Q: An arginine sits on a loop of the target, a phage protein, beside a largely nonpolar strand and a helix. How does a 72-residue minibinder meet this site?

Target: MSNTGHFAAYEPDGRIVFAVSCPPEYGKQIIRLNTDRPFIQVATPARPADHFVMGQMLKERPQMGAVLQGLWLKGVHEGAAVNIESETYTADGSDIELGFSAPGIYTVTVSLWPYRDQEFTVENSA

Starting binder: QEIFKLFPAANADVLELVEAIYKALKKLAGVKSVTVKPVGDEFELTSESDDPNSKVMFVVPADFKAKDLTLQ

Backbone model:
């Protein structure tokens, strides 16, 4: 079996700038040729979409747990960015009633660092 | 020298990272090319070389910005 090292370079809030899988002896040099950000070596491949760094450890990004009930978007934390098509709204922590002027299928995305992004497909048939 | 041959839709910031990776890996391990593959909200950049034990893969967020390549 080949010996593969896994590395993640990260920002102060734990956001992964990029992850690298390579022979372990190359890891530091490859990272330092691309960034002077801190990095860690981890046991499994890191993915910026799924993971973040806290306390010198790779952690899975938590789920916010937002749910869509009809046209109501519930469980969205205060400060989350709610993107609907081309427009973005900042949540205040209360439930959000989605309103659309035309029938259609709409994509709604919820994001708040370090939570995982959530995407909803909303059908407005009225 | 064929590092961009199979690069659909990669943005300019990701391509700058690909070039930086290629230059670094050419020096280290005789890498011949870097393939870019979009995966969900990310890009996977995989090196190709004659030595299968020298494979290098980067995973980069789709919103990666070249300014995050702090090269100072």
């Amino acid at each position: 079996m080949s010996n593969t090292g896994h590395f993640a370079a990260y920002e102060p809030d734990g956001r992964i700038v990029f992850a690298v899988s390579c022979p372990p002896e190359y890891g530091k040099q490859i990272i330092r040729l691309n960034t002077d950000r801190p990095f860690i070596q981890v046991a499994t491949p890191a993915r910026p979409a799924d993971h973040f760094v806290m306390g010198q450890m790779l952690k899975e990004r938590p789920q916010m747990g937002a749910v869509l009930q009809g046209l109501w978007l519930k469980g969205v934390h205060e400060g989350a960015a709610v993107n609907i098509e081309s427009e973005t709204y900042t949540a205040d922590g209360s439930d959000i009633e989605l309103g659309f002027s035309a029938p259609g299928i709409y994509t709604v995305t919820v994001s708040l660092w370090p939570y995982r992004d959530q995407e909803f497909t909303v059908e407005n048939s009225a | 020298q064929e590092i961009f041959k199979l690069f659909p839709a990669a943005n300019a910031d990701v391509l700058e990272l690909v070039e930086a990776i290629y230059k670094a890996l050419k020096k280290l391990a005789g890498v011949k090319s870097v393939t870019v593959k979009p995966v969900g909200d990310e890009f996977e950049l995989t090196s190709e070389s004659d030595d299968p034990n020298s494979k290098v893969m980067f995973v980069v967020p789709a919103d990666f910005k070249a300014k995050d390549l702090t090269l100072q």

A: Every structure and outcome here is computed rather than measured, so statements about binding are predictions. Binder Glu42 and Glu44 form salt bridges with that arginine, target Arg47. The binder's third strand pairs with the target strand at Ala19 and Ser21, and the two helices lie together.

Q: The starting binder is our working design. What about a candidate with asparagine in place of Ile3 and aspartate in place of Glu42?

A: Binder Ile3, in a loop, has no lasting contact; Glu42, on the second strand, engages target Arg47 and Ala49. Predicted affinity hardly changes. The shorter aspartate loses the salt bridge but keeps a hydrogen bond to the target's Ala49 backbone and meets Pro48, which may compensate.

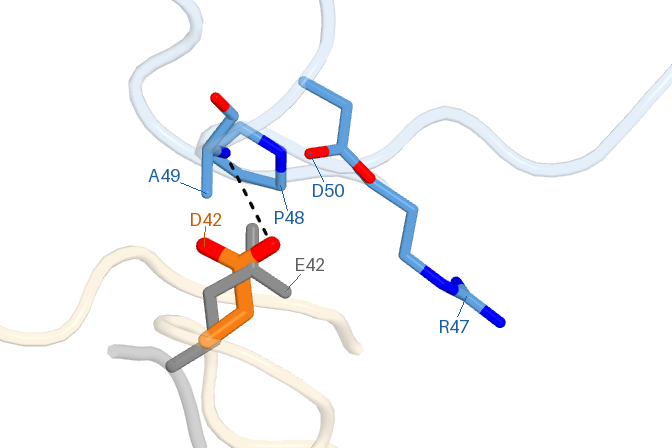
Aspartate (orange) in place of binder Glu42 (gray), with target Arg47, Pro48 and Ala49 (blue). Dashes in these pictures mark polar contacts in a single prediction; a bond that most other predictions lack is treated as absent in the text.

Q: And phenylalanine in place of Leu17, with serine in place of Ala20?

A: Both original helix residues only graze target Asn34. The candidate performs about equally in silico. The replacements also barely reach it, which probably explains why.

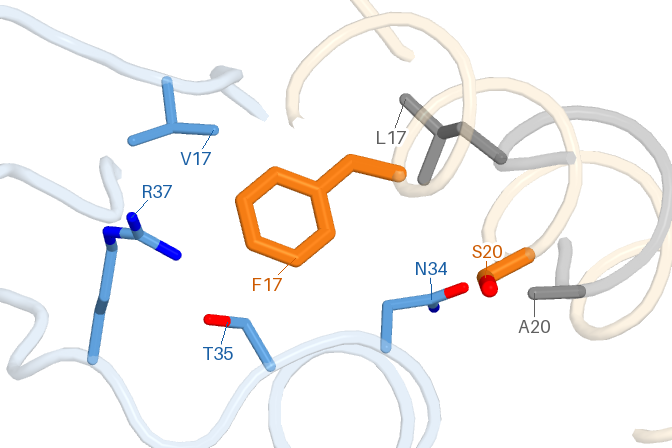
Phenylalanine and serine in place of binder Leu17 and Ala20, with target Asn34 and Thr35.

Q: What about serine in place of Met57 and asparagine in place of Val59?

A: These third-strand residues pair through their backbones with target Ser21 and Ala19, and the valine touches target Pro48. The mutations are expected to reduce affinity. No reliable binding arrangement emerges; small polar side chains may support the pairing strand less well.

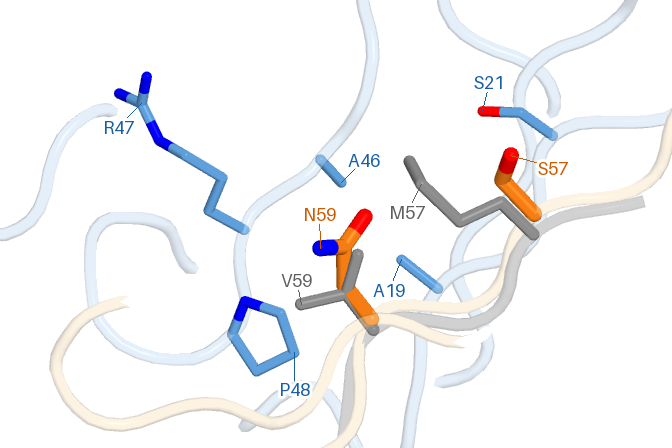
Serine and asparagine in place of binder Met57 and Val59, with target Ala19, Ser21 and Pro48.

Q: How about leucine in place of Ser54 and tryptophan in place of Met57?

A: The loop serine skims target Pro23, while the methionine pairs with target Ser21. Expected affinity stays level. Leucine rests against target Pro23 and Tyr26; tryptophan keeps the pairing and covers target Thr4, His6 and Ser21. Why this extra contact brings no benefit is unclear.

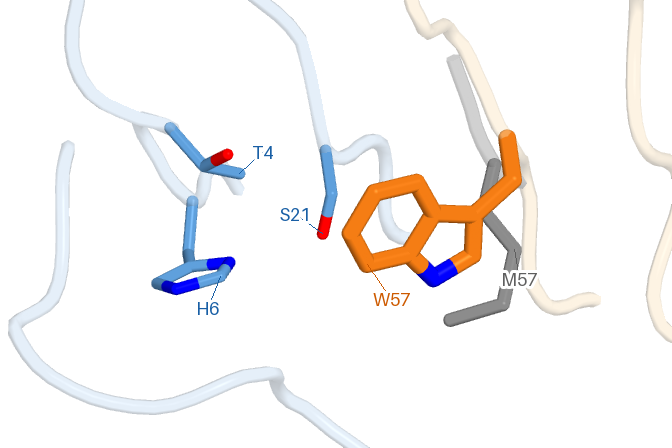
Tryptophan in place of binder Met57, with target Thr4, His6 and Ser21.

Q: Proline in place of Ala24 and arginine in place of Val56?

A: The helix alanine touches target Leu33, and the strand valine sits against target Cys22 and Ile30. This candidate underperforms badly in silico. Its placement is uncertain, but proline could disrupt the helix, and arginine would bring charge into a nonpolar patch.

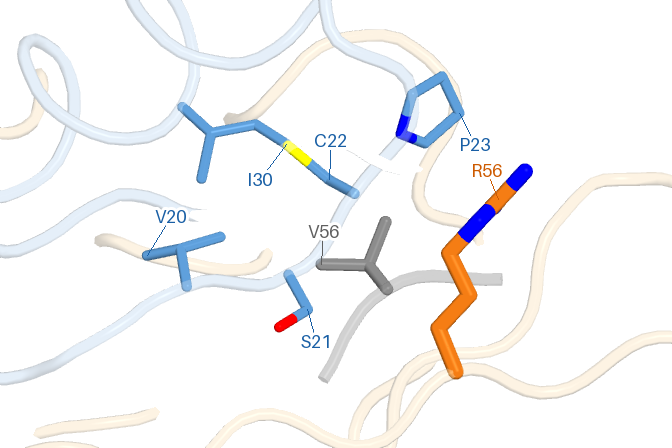
Arginine in place of binder Val56, overlaid on the earlier design's pose, with target Cys22 and Ile30.

Q: What follows from leucine in place of Phe58 and asparagine in place of Thr70?

A: The strand phenylalanine lies against target Phe18, Val20 and Ile30; the loop threonine brushes target Asn34 through Asp36. The prediction is essentially unchanged. Leucine gives up only target Ile30, while asparagine pairs backbones with target Asn34 and touches Thr35, perhaps offsetting that loss.

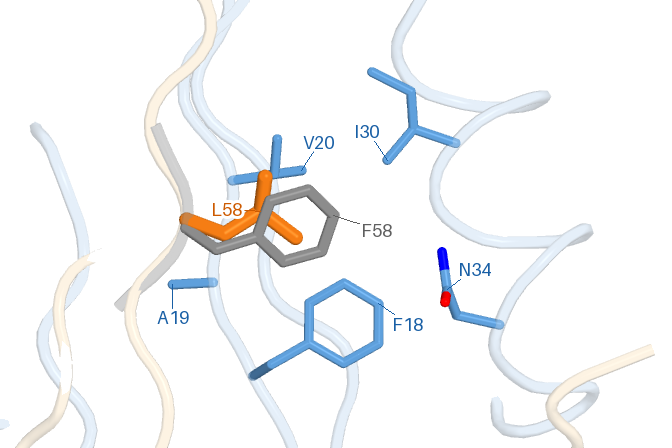
Leucine in place of binder Phe58, with target Phe18, Val20 and Ile30.

Q: And glutamate in place of Asn53, with leucine in place of Val60?

A: The loop asparagine scarcely reaches target Pro23, and the strand valine only grazes target Phe18. In silico, the candidate underperforms. There is no dependable model of its complex, and those faint contacts do not explain the decline.

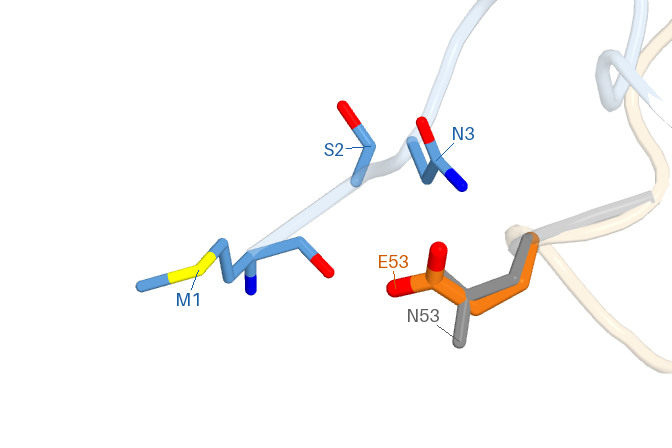
Glutamate in place of binder Asn53, with target Met1, Ser2 and Asn3.

Q: What about isoleucine in place of Leu25 and serine in place of Met57?

A: The helix leucine presses on target Ile30; the methionine pairs with target Ser21. Reduced affinity is expected, and the binder finds no convincing position. Both candidates with this serine decline, making it a suspect, though isoleucine's branching near the backbone could also unsettle the helix.

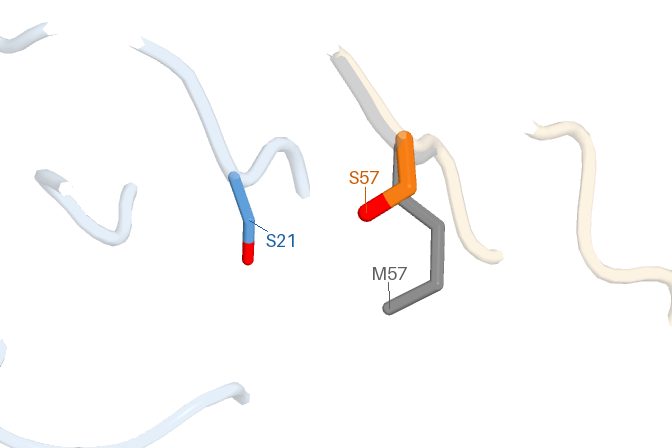
Serine in place of binder Met57, with target Ser21.

Q: Valine in place of Leu69 and lysine in place of Thr70?

A: Both original loop residues sit loosely by target Asn34. The candidate roughly matches the working design in silico. Valine meets target Phe18, while lysine forms a salt bridge with target Asp36 and hydrogen bonds to the target backbone at Arg32 and Asn34. These complementary contacts evidently do not suffice here.

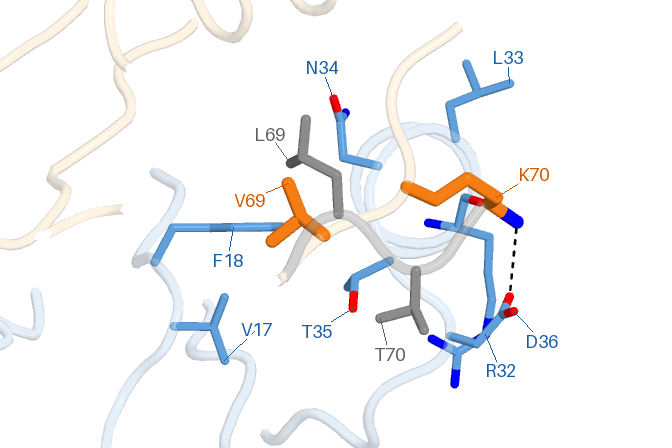
Valine and lysine in place of binder Leu69 and Thr70, with target Phe18, Arg32, Asn34 and Asp36.

Q: How about glutamine in place of Ala29 and valine in place of Glu42?

A: The helix alanine barely reaches target Tyr26; the glutamate bonds to target Arg47 and Ala49. This pair is expected to reduce affinity. No trustworthy arrangement results. Valine lacks the hydrogen-bonding carboxylate that glutamate and aspartate share, a plausible cause, though glutamine may contribute.

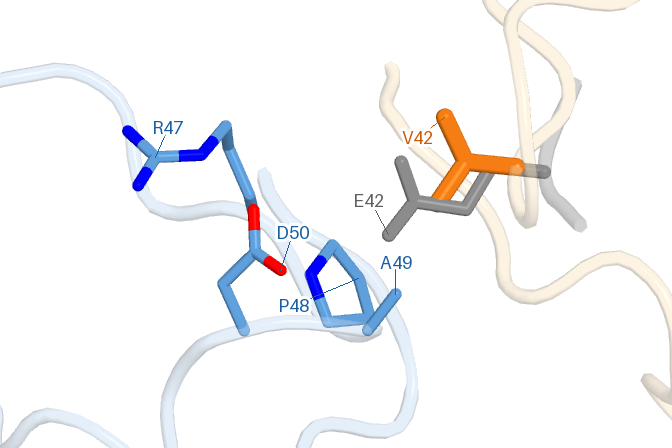
Valine in place of binder Glu42, with target Arg47 and Ala49.

Q: What about phenylalanine in place of Leu17 and glutamine in place of Ala24?

A: The leucine grazes target Asn34, and the alanine touches target Leu33. The candidate far outperforms the working design in silico and replaces it. Phenylalanine now rests on target Asn34, while glutamine keeps the alanine's contact and is long enough to hydrogen-bond to that same asparagine. Since phenylalanine made little difference in its earlier pairing, glutamine or the combination probably matters.

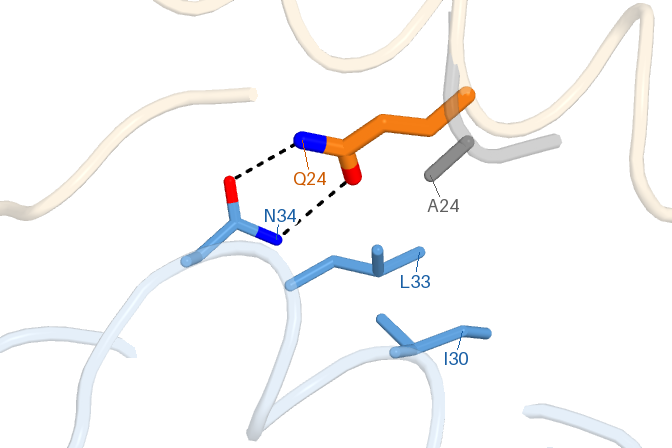
Glutamine in place of binder Ala24, with target Ile30, Leu33 and Asn34.

Q: From there, methionine in place of both Leu28 and Pro61?

A: The helix leucine contacts target Tyr26 and Ile30; the strand proline lies against target Pro48. Predicted affinity falls sharply. The binder sits differently, its Met28 missing target Ile30 and its Met61 meeting target Ala19, Arg47 and Pro48. Flexible methionines may fix the original fit less firmly.

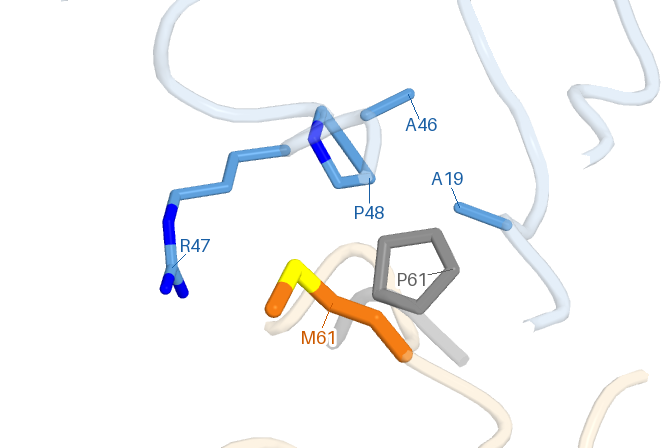
Methionine in place of binder Pro61, the old binder overlaid on the new pose, with target Ala19, Arg47 and Pro48.

Q: And alanine in place of Gln24, with arginine in place of Met57?

A: The glutamine engages target Leu33 and Asn34; the methionine pairs with target Ser21. The candidate underperforms by a wide margin in silico. Arginine preserves the pairing, but alanine loses the hydrogen bond and most of the packing. That fits an important role for glutamine, without clearing arginine.

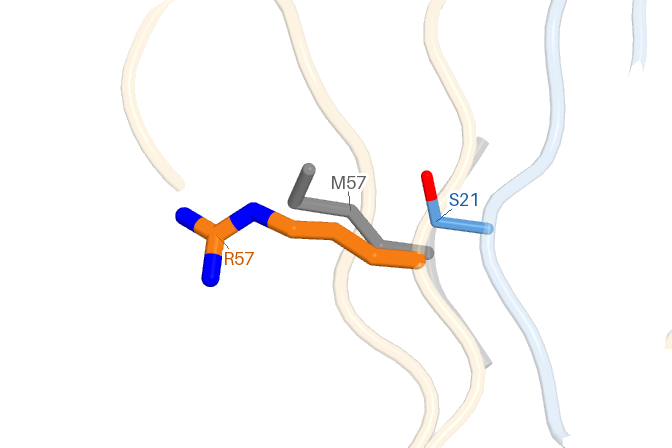
Arginine in place of binder Met57, with target Ser21.

Q: What about tyrosine in place of both Phe17 and Val39?

A: The phenylalanine rests on target Asn34; the first-strand valine skims target Arg47. These mutations are expected to reduce affinity greatly. The tyrosines respectively hydrogen-bond to and lean on those partners, but binder Leu28 leaves target Tyr26 and Ile30. Losing that nonpolar packing may outweigh the additions.

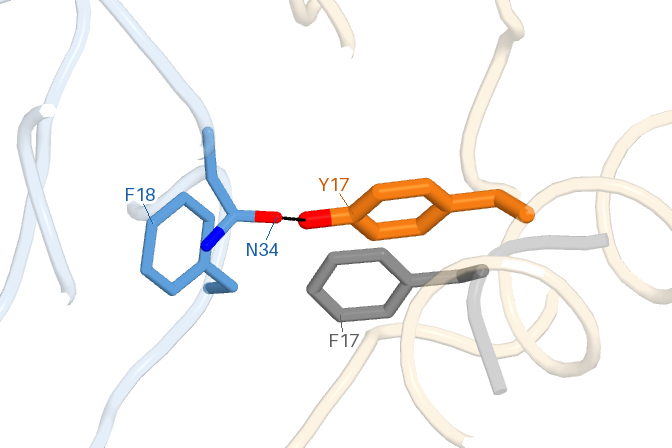
Tyrosine in place of binder Phe17, with target Phe18 and Asn34.

Q: Glutamate in place of Val39 and tryptophan in place of Asn53?

A: The valine only brushes target Arg47, and the asparagine target Ser2 and Pro23. In silico, this candidate underperforms severely. Glutamate forms no salt bridge, tryptophan meets target Ser2, and binder Leu28 loses target Tyr26. These modest changes do not fully explain the drop.

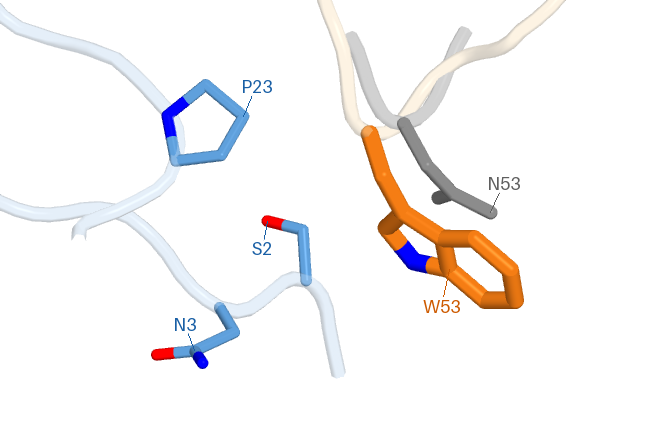
Tryptophan in place of binder Asn53, with target Ser2 and Pro23.

Q: How about threonine in place of Val56 and valine in place of Phe64?

A: Binder Val56 sits against target Cys22 and Ile30; the loop phenylalanine now barely meets target Val17. Much lower affinity is expected. The binder shifts, threonine loses target Ile30, and binder Leu28 parts from the target helix. Threonine resembles valine in shape, so its hydroxyl may suit this patch poorly, though neither mutation is isolated.

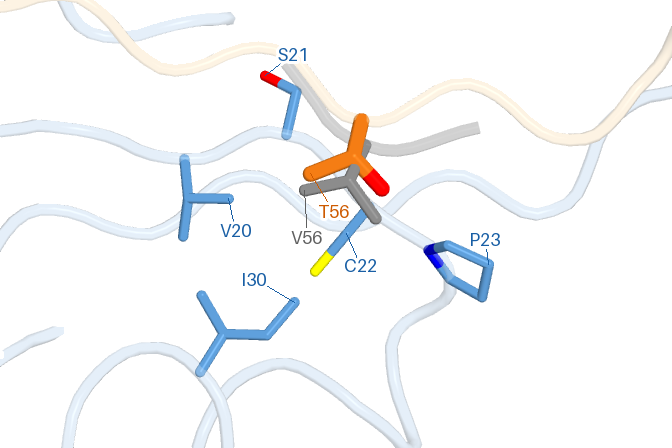
Threonine in place of binder Val56, with target Cys22 and Ile30.

Q: And leucine in place of Ala29, with lysine in place of Thr70?

A: The alanine grazes target Tyr26; the threonine now pairs backbones with target Asn34. The mutations are expected to enhance affinity, and both enter the working design. Leucine reaches the tyrosine. Lysine keeps the pairing, lies along target Leu33 through Thr35, bonds to the target's Arg32 backbone and forms a salt bridge with target Asp36. Its earlier candidate was neutral, so leucine's packing or the changed surroundings may matter.

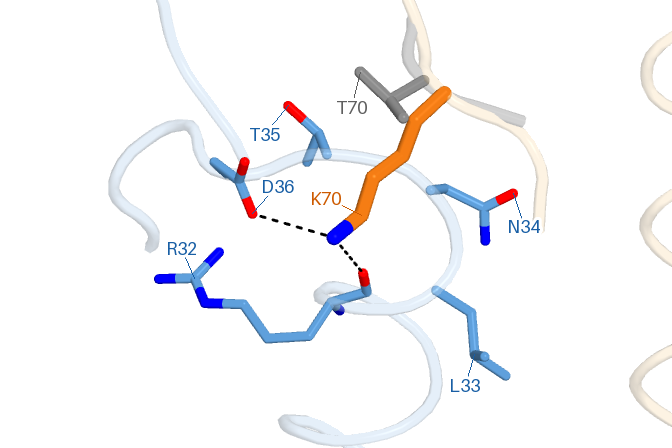
Lysine in place of binder Thr70, with target Arg32 through Asp36.

Q: What about aspartate in place of Glu42 and valine in place of Met57?

A: The glutamate engages target Arg47 and Ala49, the methionine target Ser21. Computed affinity holds about steady. Both salt bridges to target Arg47 disappear, but the hydrogen bonds to the target's Ala49 and Ser21 backbones survive, suggesting that these matter more.

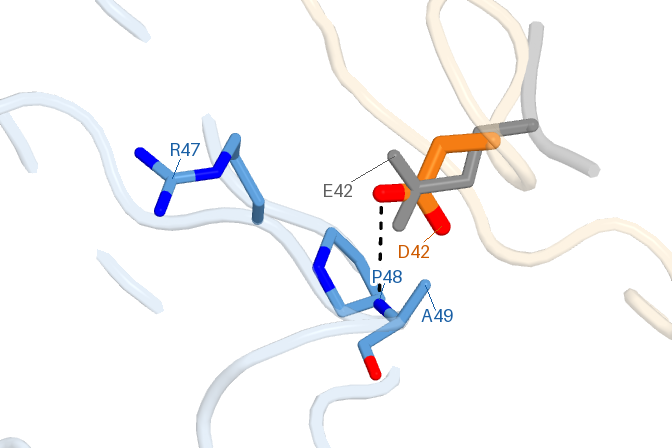
Aspartate in place of binder Glu42, with target Arg47, Pro48 and Ala49.

Q: Glutamine in place of Asn11 and aspartate in place of Glu42?

A: The loop asparagine has no persistent contact; the glutamate again holds target Arg47 and Ala49. The result is a near tie in silico. Aspartate keeps both partners this time, although binder Glu44 loses its salt bridge. Either acid seems acceptable.

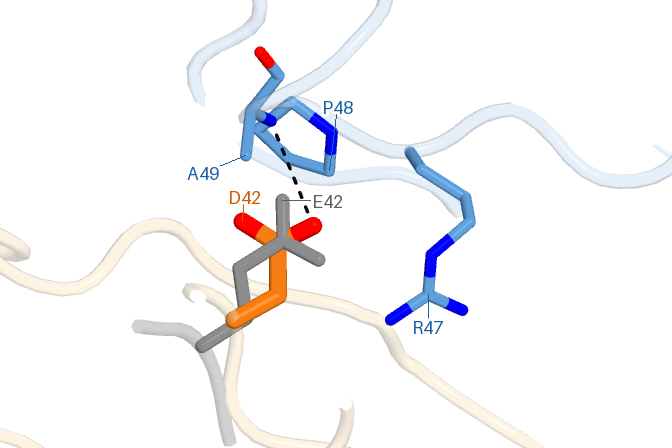
Aspartate in place of binder Glu42, shown with target Arg47 through Ala49.

Q: Which design is best overall?

A: The one carrying Phe17, Gln24, Leu29 and Lys70, which far outperforms the starting binder in silico and has a confidently predicted interface.

Its sequence: QEIFKLFPAANADVLEFVEAIYKQLKKLLGVKSVTVKPVGDEFELTSESDDPNSKVMFVVPADFKAKDLKLQ

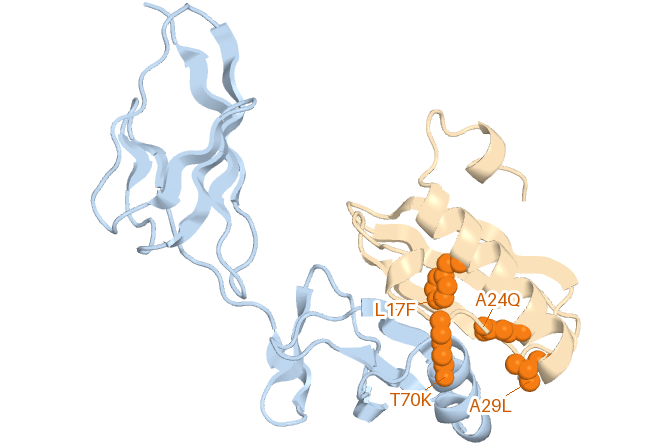
The final complex, with the target pale blue, the binder pale orange and side chains that differ from the start as orange spheres.

Q: What does this target want from a binder?

A: The predictions favor a strand whose positions 57 and 59 pair with target Ser21 and Ala19, with nonpolar side chains at binder 56 and 58 facing the patch around target Val20 and Ile30. Binder position 57 tolerates methionine, tryptophan or valine, and 42 takes either acid to reach the target's Ala49 backbone.

On the binder helix, they favor Phe17 with Gln24 at target Asn34, and leucines at 25, 28 and 29 against the target helix. Binder Lys70, favored together with Leu29, complements target Asp36.

Because mutations come in pairs, the warnings are tentative. The predictions disfavor polar side chains at binder 56 or 59, serine at 57, proline at 24, losing the acid at 42, and changes that loosen the packing between the helices, even when they add contacts elsewhere.